Researcher: The target is a hemerythrin-like metal-binding protein from Desulfovibrionaceae, with this sequence: MEGKQTLWKQKYLLEIDEIDEQHKGFFDLCMKQALLCDRARKGEAISVRNIIKAIFALRNYAFYHFHTEEGLIVKYRYPGVYGHLRKHDLFLQKLMEFSEELEGYIAHQDTEASESFLDLADRISAYATTWWGEHIVEVDKQYAQHIRSCKGRPSGGECS

The starting design is a 63-residue minibinder: NVDKRFIEKYIKDYPPGSPEYRPLLARAFLNKYGDEESYIEAWEEIRKMSDEELEELVKKLFQ

A model of the two together, with the target as the first chain:
């Protein structure tokens, strides 16, 4: 993986094991979708269904991960929790817009992936990859800092 | 905020017991709160609920 395209970067590490593992898992899903599209462009017979399943896996994982993360930052009384939630909502809103664009292709999901569908699928994985990378570095690190400061205190602080 | 009607659509795709089910229910319920204190309080409340209890609460919101 390191000698080829890898979407995970060391700078994304928050040192919160469950969150770091979920972030790595999300980038793995982004890579899986991108690789399916690349195989289809190289002439492999990849159905619309196979790529749709990969796209839905990204969406599903986002709901799962955001729930884990939001619960954690509430538990540790992170002061930026509501602002963090709003950023997650913006990502989910964009995925819903993409889902609307996919509806016509879903009706014909047993056909081979067309160039127009592959273009849409690539836009989705690129958007997800960029958004998550920037969100982790610019936003998630702030709550990670807060949680680390909580764990360094004697019990009984404002933290959970 | 994510429209709870979009969340309602996606809940139908995930049976109880799937890892996405509770997160979708929680998102639908939490989406009605518009400030930090209400959101935190609601989160702490739903944290104590079973999936079945949360489902009942969310069904009332979709009525």
């Amino acid at each position: 993986m390191e000698g080829k395209q890898t979407l995970w970067k060391q700078k994304y590490l928050l040192e919160i094991d469950e969150i770091d593992e979920q972030h790595k898992g999300f980038f793995d899903l982004c890579m899986k979708q991108a690789l399916l599209c690349d195989r289809a462009r190289k002439g492999e017979a990849i159905s619309v269904r196979n790529i749709i399943k990969a796209i839905f896996a990204l969406r599903n994982y986002a709901f799962y991960h955001f729930h884990t993360e939001e619960g954690l930052i509430v538990k540790y009384r992170y002061p930026g929790v509501y602002g963090h939630l709003r950023k997650h909502d913006l990502f989910l809103q964009k995925l819903m817009e993409f889902s609307e664009e996919l509806e016509g292709y879903i009706a014909h999901q047993d056909t081979e992936a067309s160039e127009s569908f592959l273009d849409l699928a690539d836009r989705i994985s690129a958007y997800a990859t960029t958004w998550w990378g920037e969100h982790i570095v610019e936003v998630d690190k702030q709550y990670a800092q807060h949680i680390r400061s909580c764990k360094g205190r004697p019990s009984g602080g404002e933290c959970s | 905020n994510v429209d709870k009607r979009f969340i309602e659509k996606y809940i139908k795709d995930y049976p109880p017991g799937s890892p996405e089910y509770r997160p979708l229910l929680a998102r639908a319920f939490l989406n009605k709160y518009g400030d930090e204190e209400s959101y935190i309080e609601a989160w702490e409340e739903i944290r104590k609920m079973s999936d079945e209890e949360l489902e009942e609460l969310v069904k009332k919101l979709f009525q």

Where does it sit?

Modeller: On a mostly helical face of the target, where hydrophobic F63, L92 and M96 lie near acidic E70 and D89. The binder's second helix lies across F63. Its N-terminus and first helix cover the side around target M96, and its third helix reaches target V74 and V81. All structures and binding effects here are computed predictions, not measurements.

Researcher: What does the binder edit E36W do?

Modeller: The modelled interface deteriorates, so the starting design remains the template, the best design so far. Binder E36 sits in a loop against target V81 and Y82. With tryptophan, the binder cannot be placed reliably, perhaps because this spot cannot accommodate so large a ring.

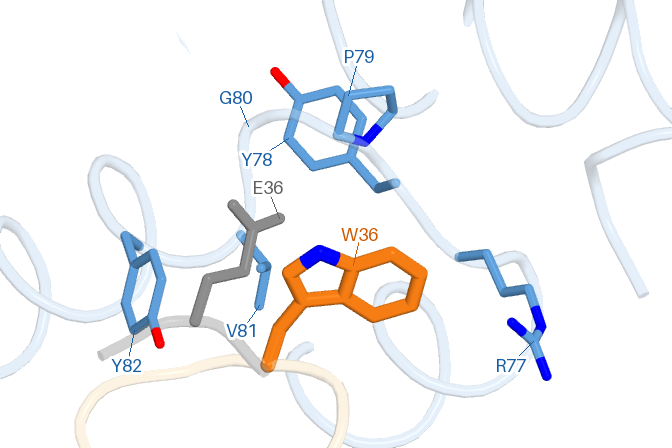
E36W, with the old side chain in gray, the new one in orange, and target residues including V81 and Y82 in blue. Dashes in these pictures mark polar contacts in a single prediction; some don't hold up in repeat predictions, and the text doesn't count them.

Researcher: And E44K, in the third helix?

Modeller: It is predicted to be deleterious. Binder E44 only grazes target V74, yet the lysine variant has no dependable binding arrangement. Repulsion from nearby target R77 is possible, but the old contact does not explain the result.

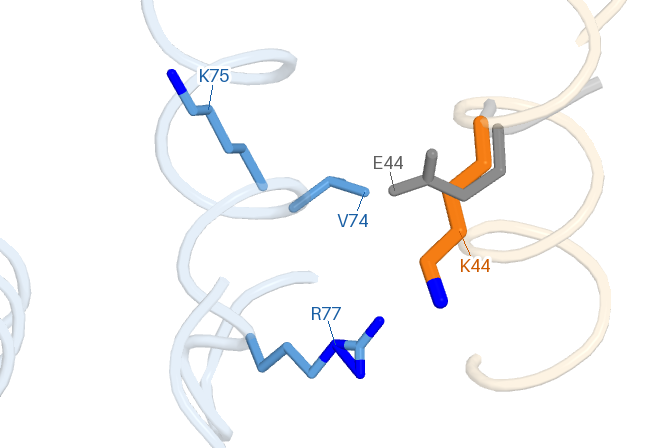
E44K laid onto the earlier design's pose, near target V74, K75 and R77.

Researcher: What about P23N, in the second helix?

Modeller: That is predicted to be neutral, and the template stays. Proline rests against target F63, Y64 and H67, while asparagine keeps only F63. Changes elsewhere may balance out: binder D13 gains a salt bridge to target R59, for example, while binder V2 leaves target L92 and M96.

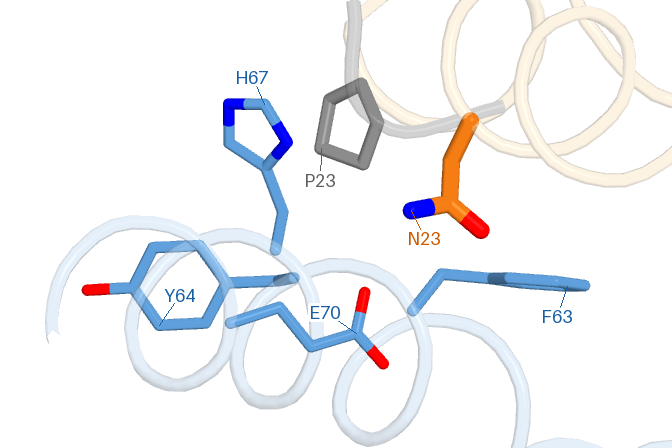
P23N beside target F63, Y64, H67 and E70.

Researcher: How does R27L fare, in the same helix?

Modeller: The modelled interface deteriorates sharply. Binder R27 lies against target F63 and forms salt bridges with E70 and D89. Leucine cannot pair with these acids, which may be why no convincing complex emerges.

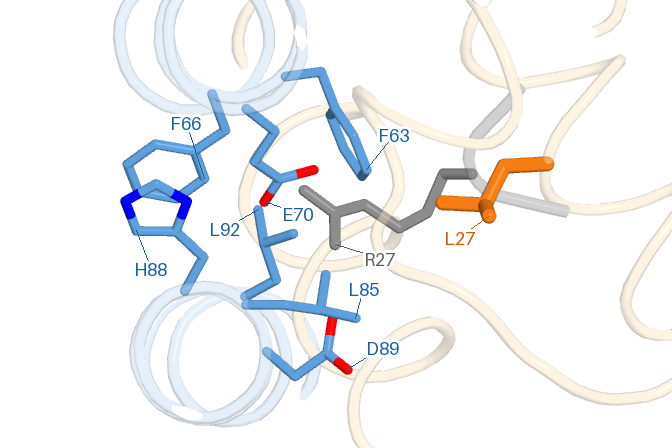
R27L laid onto the earlier design's pose, among target F63, E70 and D89.

Researcher: What happens with W43L, in the third helix?

Modeller: This edit is predicted to be deleterious. Tryptophan spreads over target H67, E70, G71 and V74, and with leucine the binder's placement becomes uncertain. A glycine leaves a shallow patch on a helix, which a broad ring probably covers better than a small branched chain.

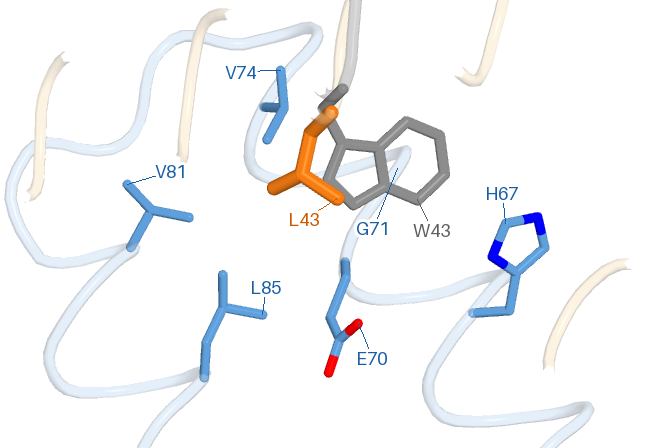
W43L facing target H67, E70, G71 and V74.

Researcher: Back in the second helix, what does R27H do?

Modeller: The modelled interface deteriorates, and no trustworthy arrangement remains. Histidine is polar, but it is shorter than arginine and mostly uncharged at neutral pH, so it is unlikely to replace the salt bridges to target E70 and D89.

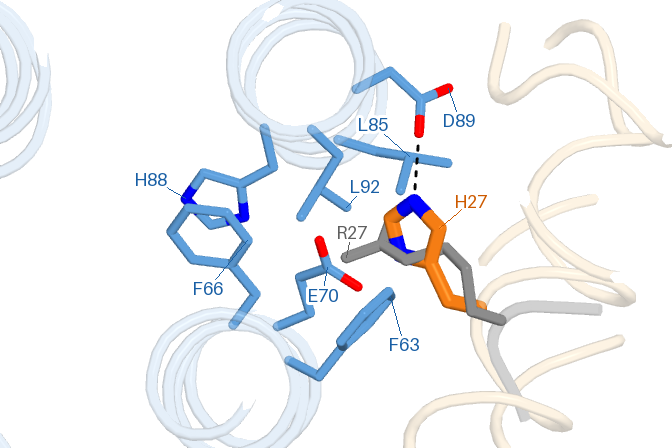
R27H with target F63, E70 and D89.

Researcher: And K9R, in the first helix?

Modeller: The modelled interface is essentially unchanged, so lysine stays. Binder K9 forms a salt bridge with target E103, whereas arginine finds no lasting partner despite its like charge. That suggests this bridge contributes little.

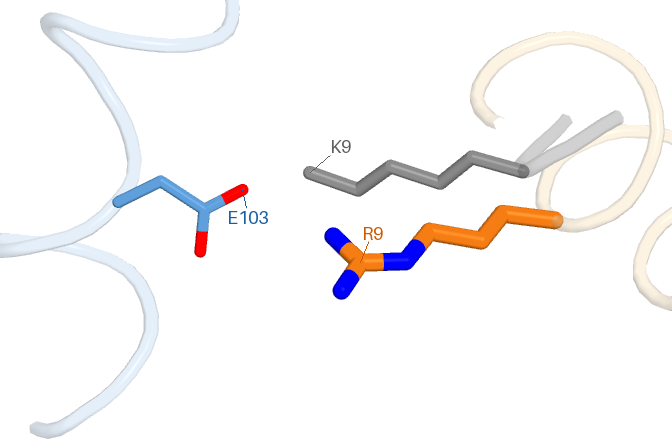
K9R near target E103.

Researcher: What comes of V2I, in the N-terminal loop?

Modeller: It is predicted to be neutral and is not kept. Valine and isoleucine both rest on target D89, L92 and M96, so the extra carbon reaches nothing new.

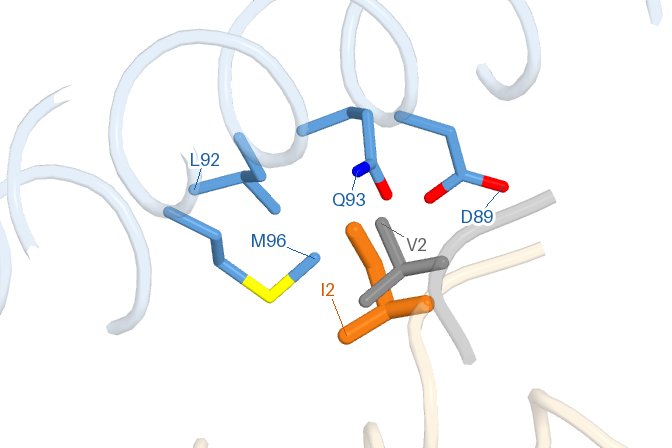
V2I against target D89, L92 and M96.

Researcher: How does the step to R27Y turn out?

Modeller: It is predicted to be strongly deleterious, with no reliable placement of the binder. Tyrosine offers a ring and a hydrogen-bonding hydroxyl, but these apparently cannot stand in for a positive charge between target E70 and D89.

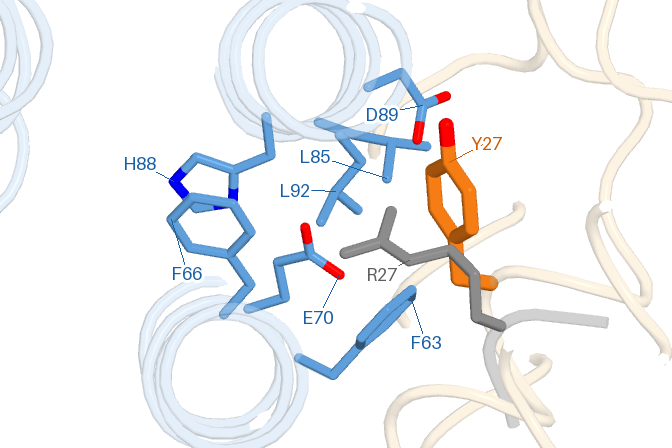
R27Y laid onto the earlier design's pose, near target F63, E70 and D89.

Researcher: And R27M?

Modeller: The modelled interface again deteriorates severely, and the binding geometry is unresolved. Methionine is long and flexible like arginine, but uncharged. Taken with leucine, histidine and tyrosine, it suggests that pairing with target E70 and D89 is what matters here.

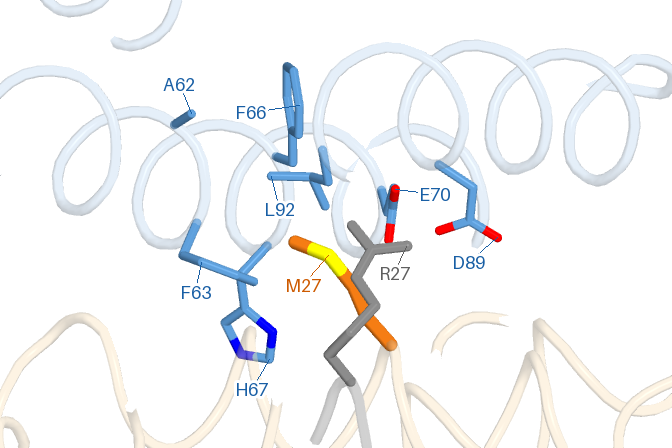
R27M laid onto the earlier design's pose, beside target F63, E70 and D89.

Researcher: What does Y10W do in the first helix?

Modeller: The edit is predicted to be neutral, leaving the starting design as the template. Both rings contact target R59 and F63. Tryptophan gives up the hydrogen bond to target S99 and picks up L95 and M96, plausibly an even trade of polar for nonpolar contact.

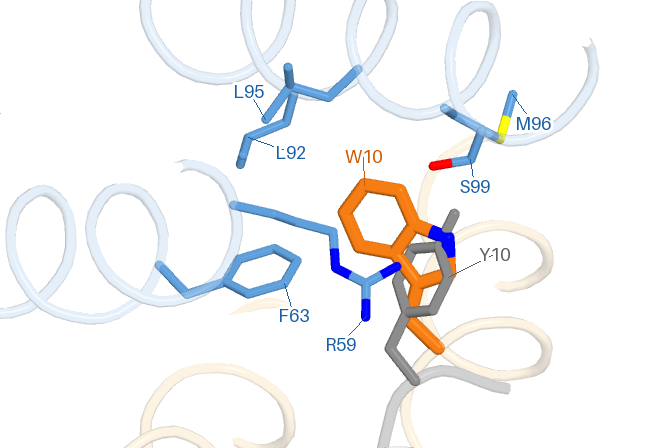
Y10W among target R59, F63, L95, M96 and S99.

Researcher: What about Y14F, in the loop after that helix?

Modeller: The modelled interface improves, and Y14F enters the template. Tyrosine lies against target N60 and hydrogen-bonds to it, while phenylalanine keeps only the packing. The bond may not repay the cost of taking a hydroxyl out of water, though the contacts alone do not show why.

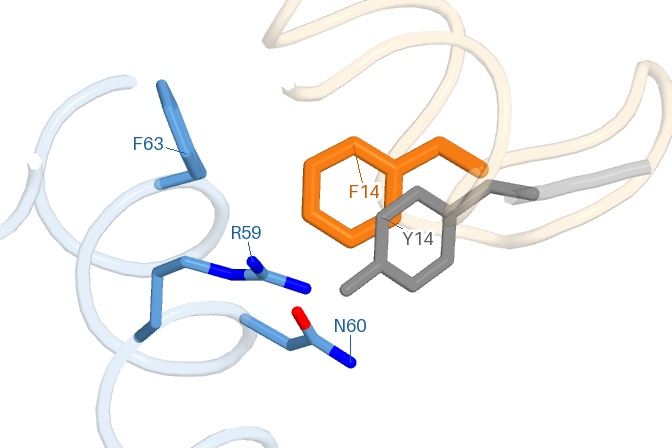
Y14F beside target R59, N60 and F63.

Researcher: On that template, what is the effect of Y39V, in the third helix?

Modeller: It is predicted to be beneficial and is carried forward with Y14F. Tyrosine hydrogen-bonds to target E70 and leans on V81, Y82 and L85, which valine merely brushes. Binder R47 also loses its hydrogen bond to the backbone of target G71. However, binder R5 gains a salt bridge to target E100, and binder F6 and F14 reach target L92 and R59, respectively. A smaller side chain may let the whole binder settle differently.

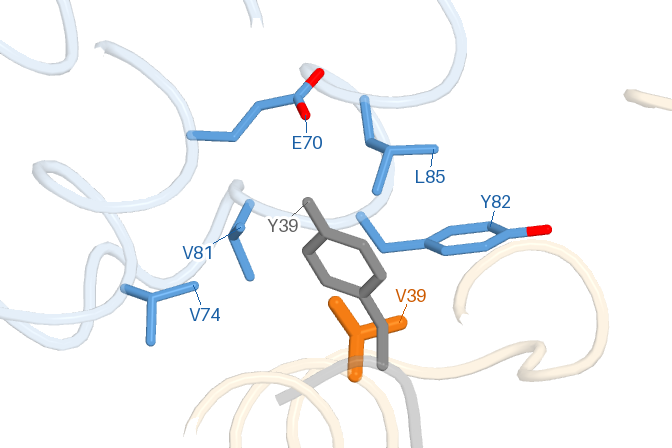
Y39V near target E70, V81, Y82 and L85.

Researcher: How about R22Y, in the second helix?

Modeller: The modelled interface deteriorates, so arginine stays. It skims target H67, while tyrosine holds no consistent contact. Elsewhere, binder V39 gains target Y82, and binder E36 loses target P79 and V81. These shifts offer no clear explanation.

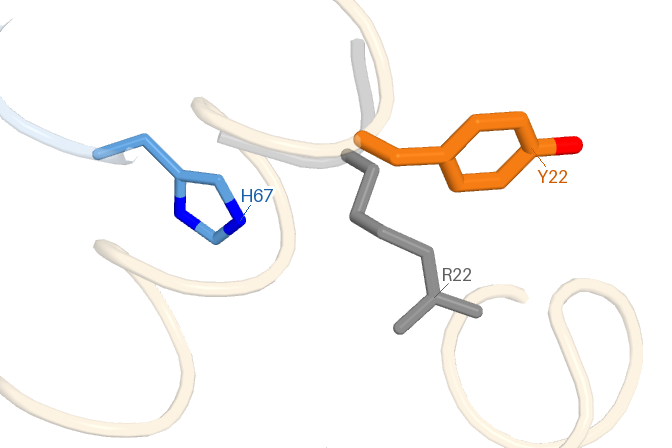
R22Y near target H67.

Researcher: And its neighbour, P23F?

Modeller: This step is predicted to be beneficial, and it joins Y14F and Y39V in the template. Proline by now contacts only target H67, whereas phenylalanine reaches F63, F66, H67, E70 and L92. The ring seems to fill a largely hydrophobic hollow that proline, or the earlier asparagine, leaves open. Other contacts shift too: binder P19 meets target Y64, and binder R5 loses its bridge to target E100.

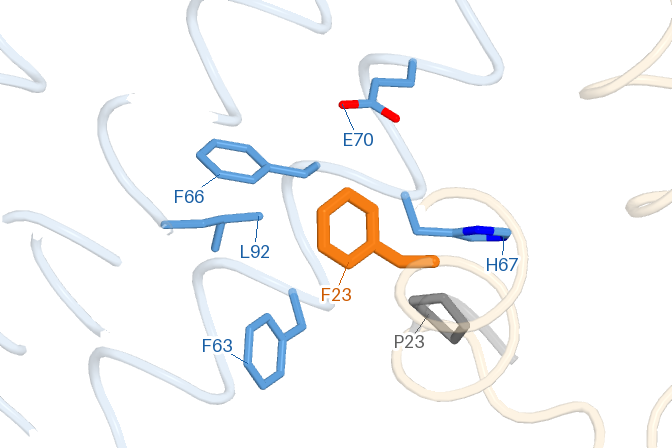
P23F among target F63, F66, H67, E70 and L92.

Researcher: What does L24I do, one position along?

Modeller: The modelled interface deteriorates sharply, and leucine is retained. Both isomers touch target F63, so the direct contact does not explain it. Isoleucine branches closer to the backbone and may disturb how the helix sits. That would fit binder F23 losing target E70, and binder V2 and D3 losing target D89 and M96, although some contacts appear elsewhere.

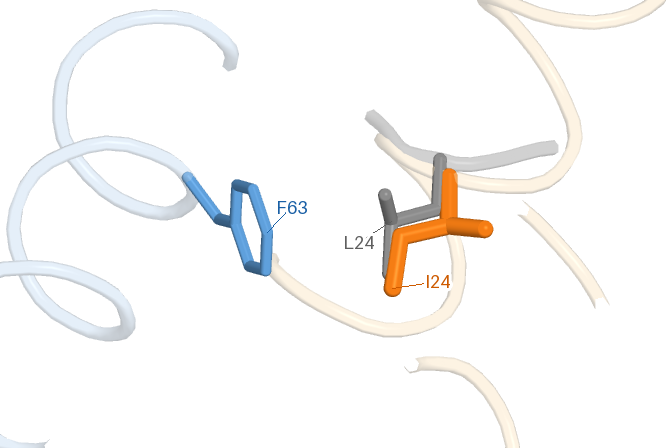
L24I against target F63.

Researcher: What about F23L?

Modeller: It is predicted to be neutral, and the template keeps phenylalanine. Leucine holds on to target F63, F66 and H67 but not E70 or L92. Hydrophobic coverage of that shared patch may matter more than an aromatic ring.

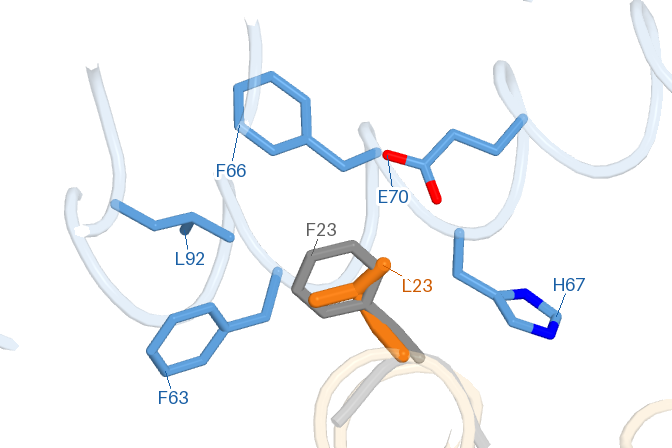
F23L with target F63, F66, H67, E70 and L92.

Researcher: How does V2I fare on this template?

Modeller: The modelled interface holds about level, so valine stays. Either residue contacts target D89 and L92, and as before the added bulk finds no new partner. Binder W43 loses its hydrogen bond to target E70 without evident cost.

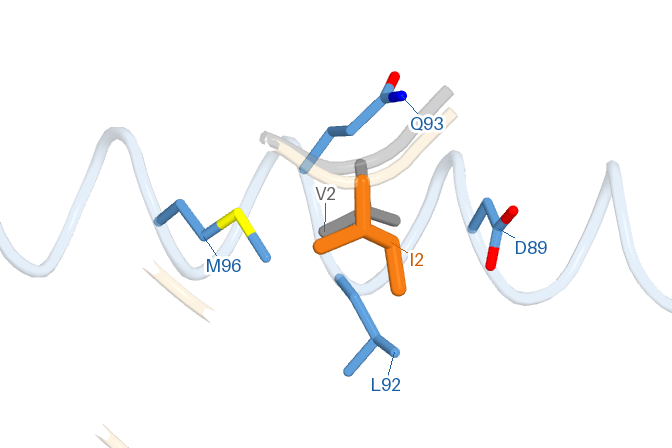
V2I beside target D89, L92, Q93 and M96.

Researcher: And N31I, in the second helix?

Modeller: That is predicted to be deleterious and is not kept. Asparagine lightly touches target D89, while isoleucine makes no stable contact. Binder F23 and W43 lose their packing and hydrogen bond, respectively, with target E70, so the effect may be indirect.

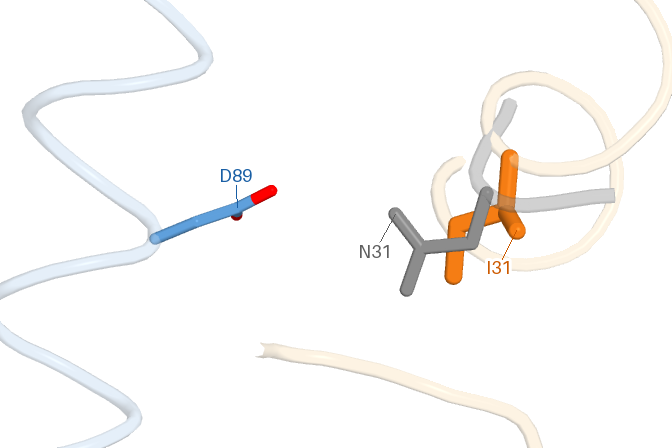
N31I near target D89.

Researcher: Which design comes out best overall?

Modeller: The one carrying Y14F, Y39V and P23F. Its modelled interface is greatly improved over the start and is predicted with confidence. Its sequence is: NVDKRFIEKYIKDFPPGSPEYRFLLARAFLNKYGDEESVIEAWEEIRKMSDEELEELVKKLFQ

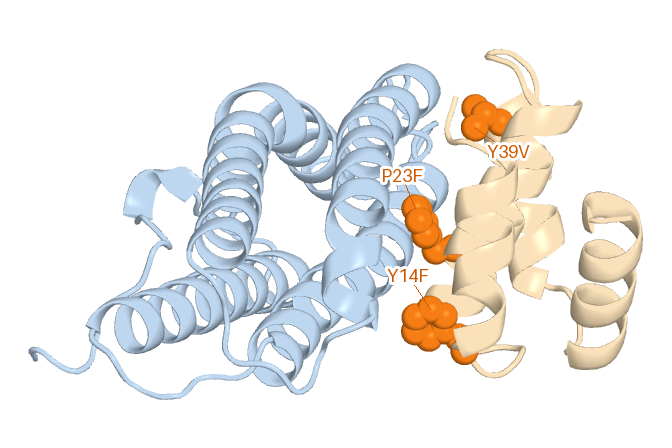
The whole final complex, with the target in pale blue, the binder in pale orange, and the side chains changed by Y14F, Y39V and P23F as orange spheres.

Researcher: So what does this target want from a binder?

Modeller: The predictions favor a charged anchor surrounded by hydrophobic packing. On the binder, that means arginine at 27 to pair with target E70 and D89, phenylalanine or leucine at 23 against target F63, F66 and H67, leucine at 24 on target F63, and tryptophan at 43 over target G71 and V74. They also prefer phenylalanine at 14 and a small valine at 39 to tyrosine, even at the price of hydrogen bonds. Binder positions 2, 9 and 10 tolerate the conservative swaps tried.

Above all, the predictions disfavor removing the charge at binder position 27 or putting isoleucine at 24. They also argue against shrinking W43 to leucine, and against R22Y, N31I, E36W and E44K, so even a binder residue with little target contact is not necessarily free to change.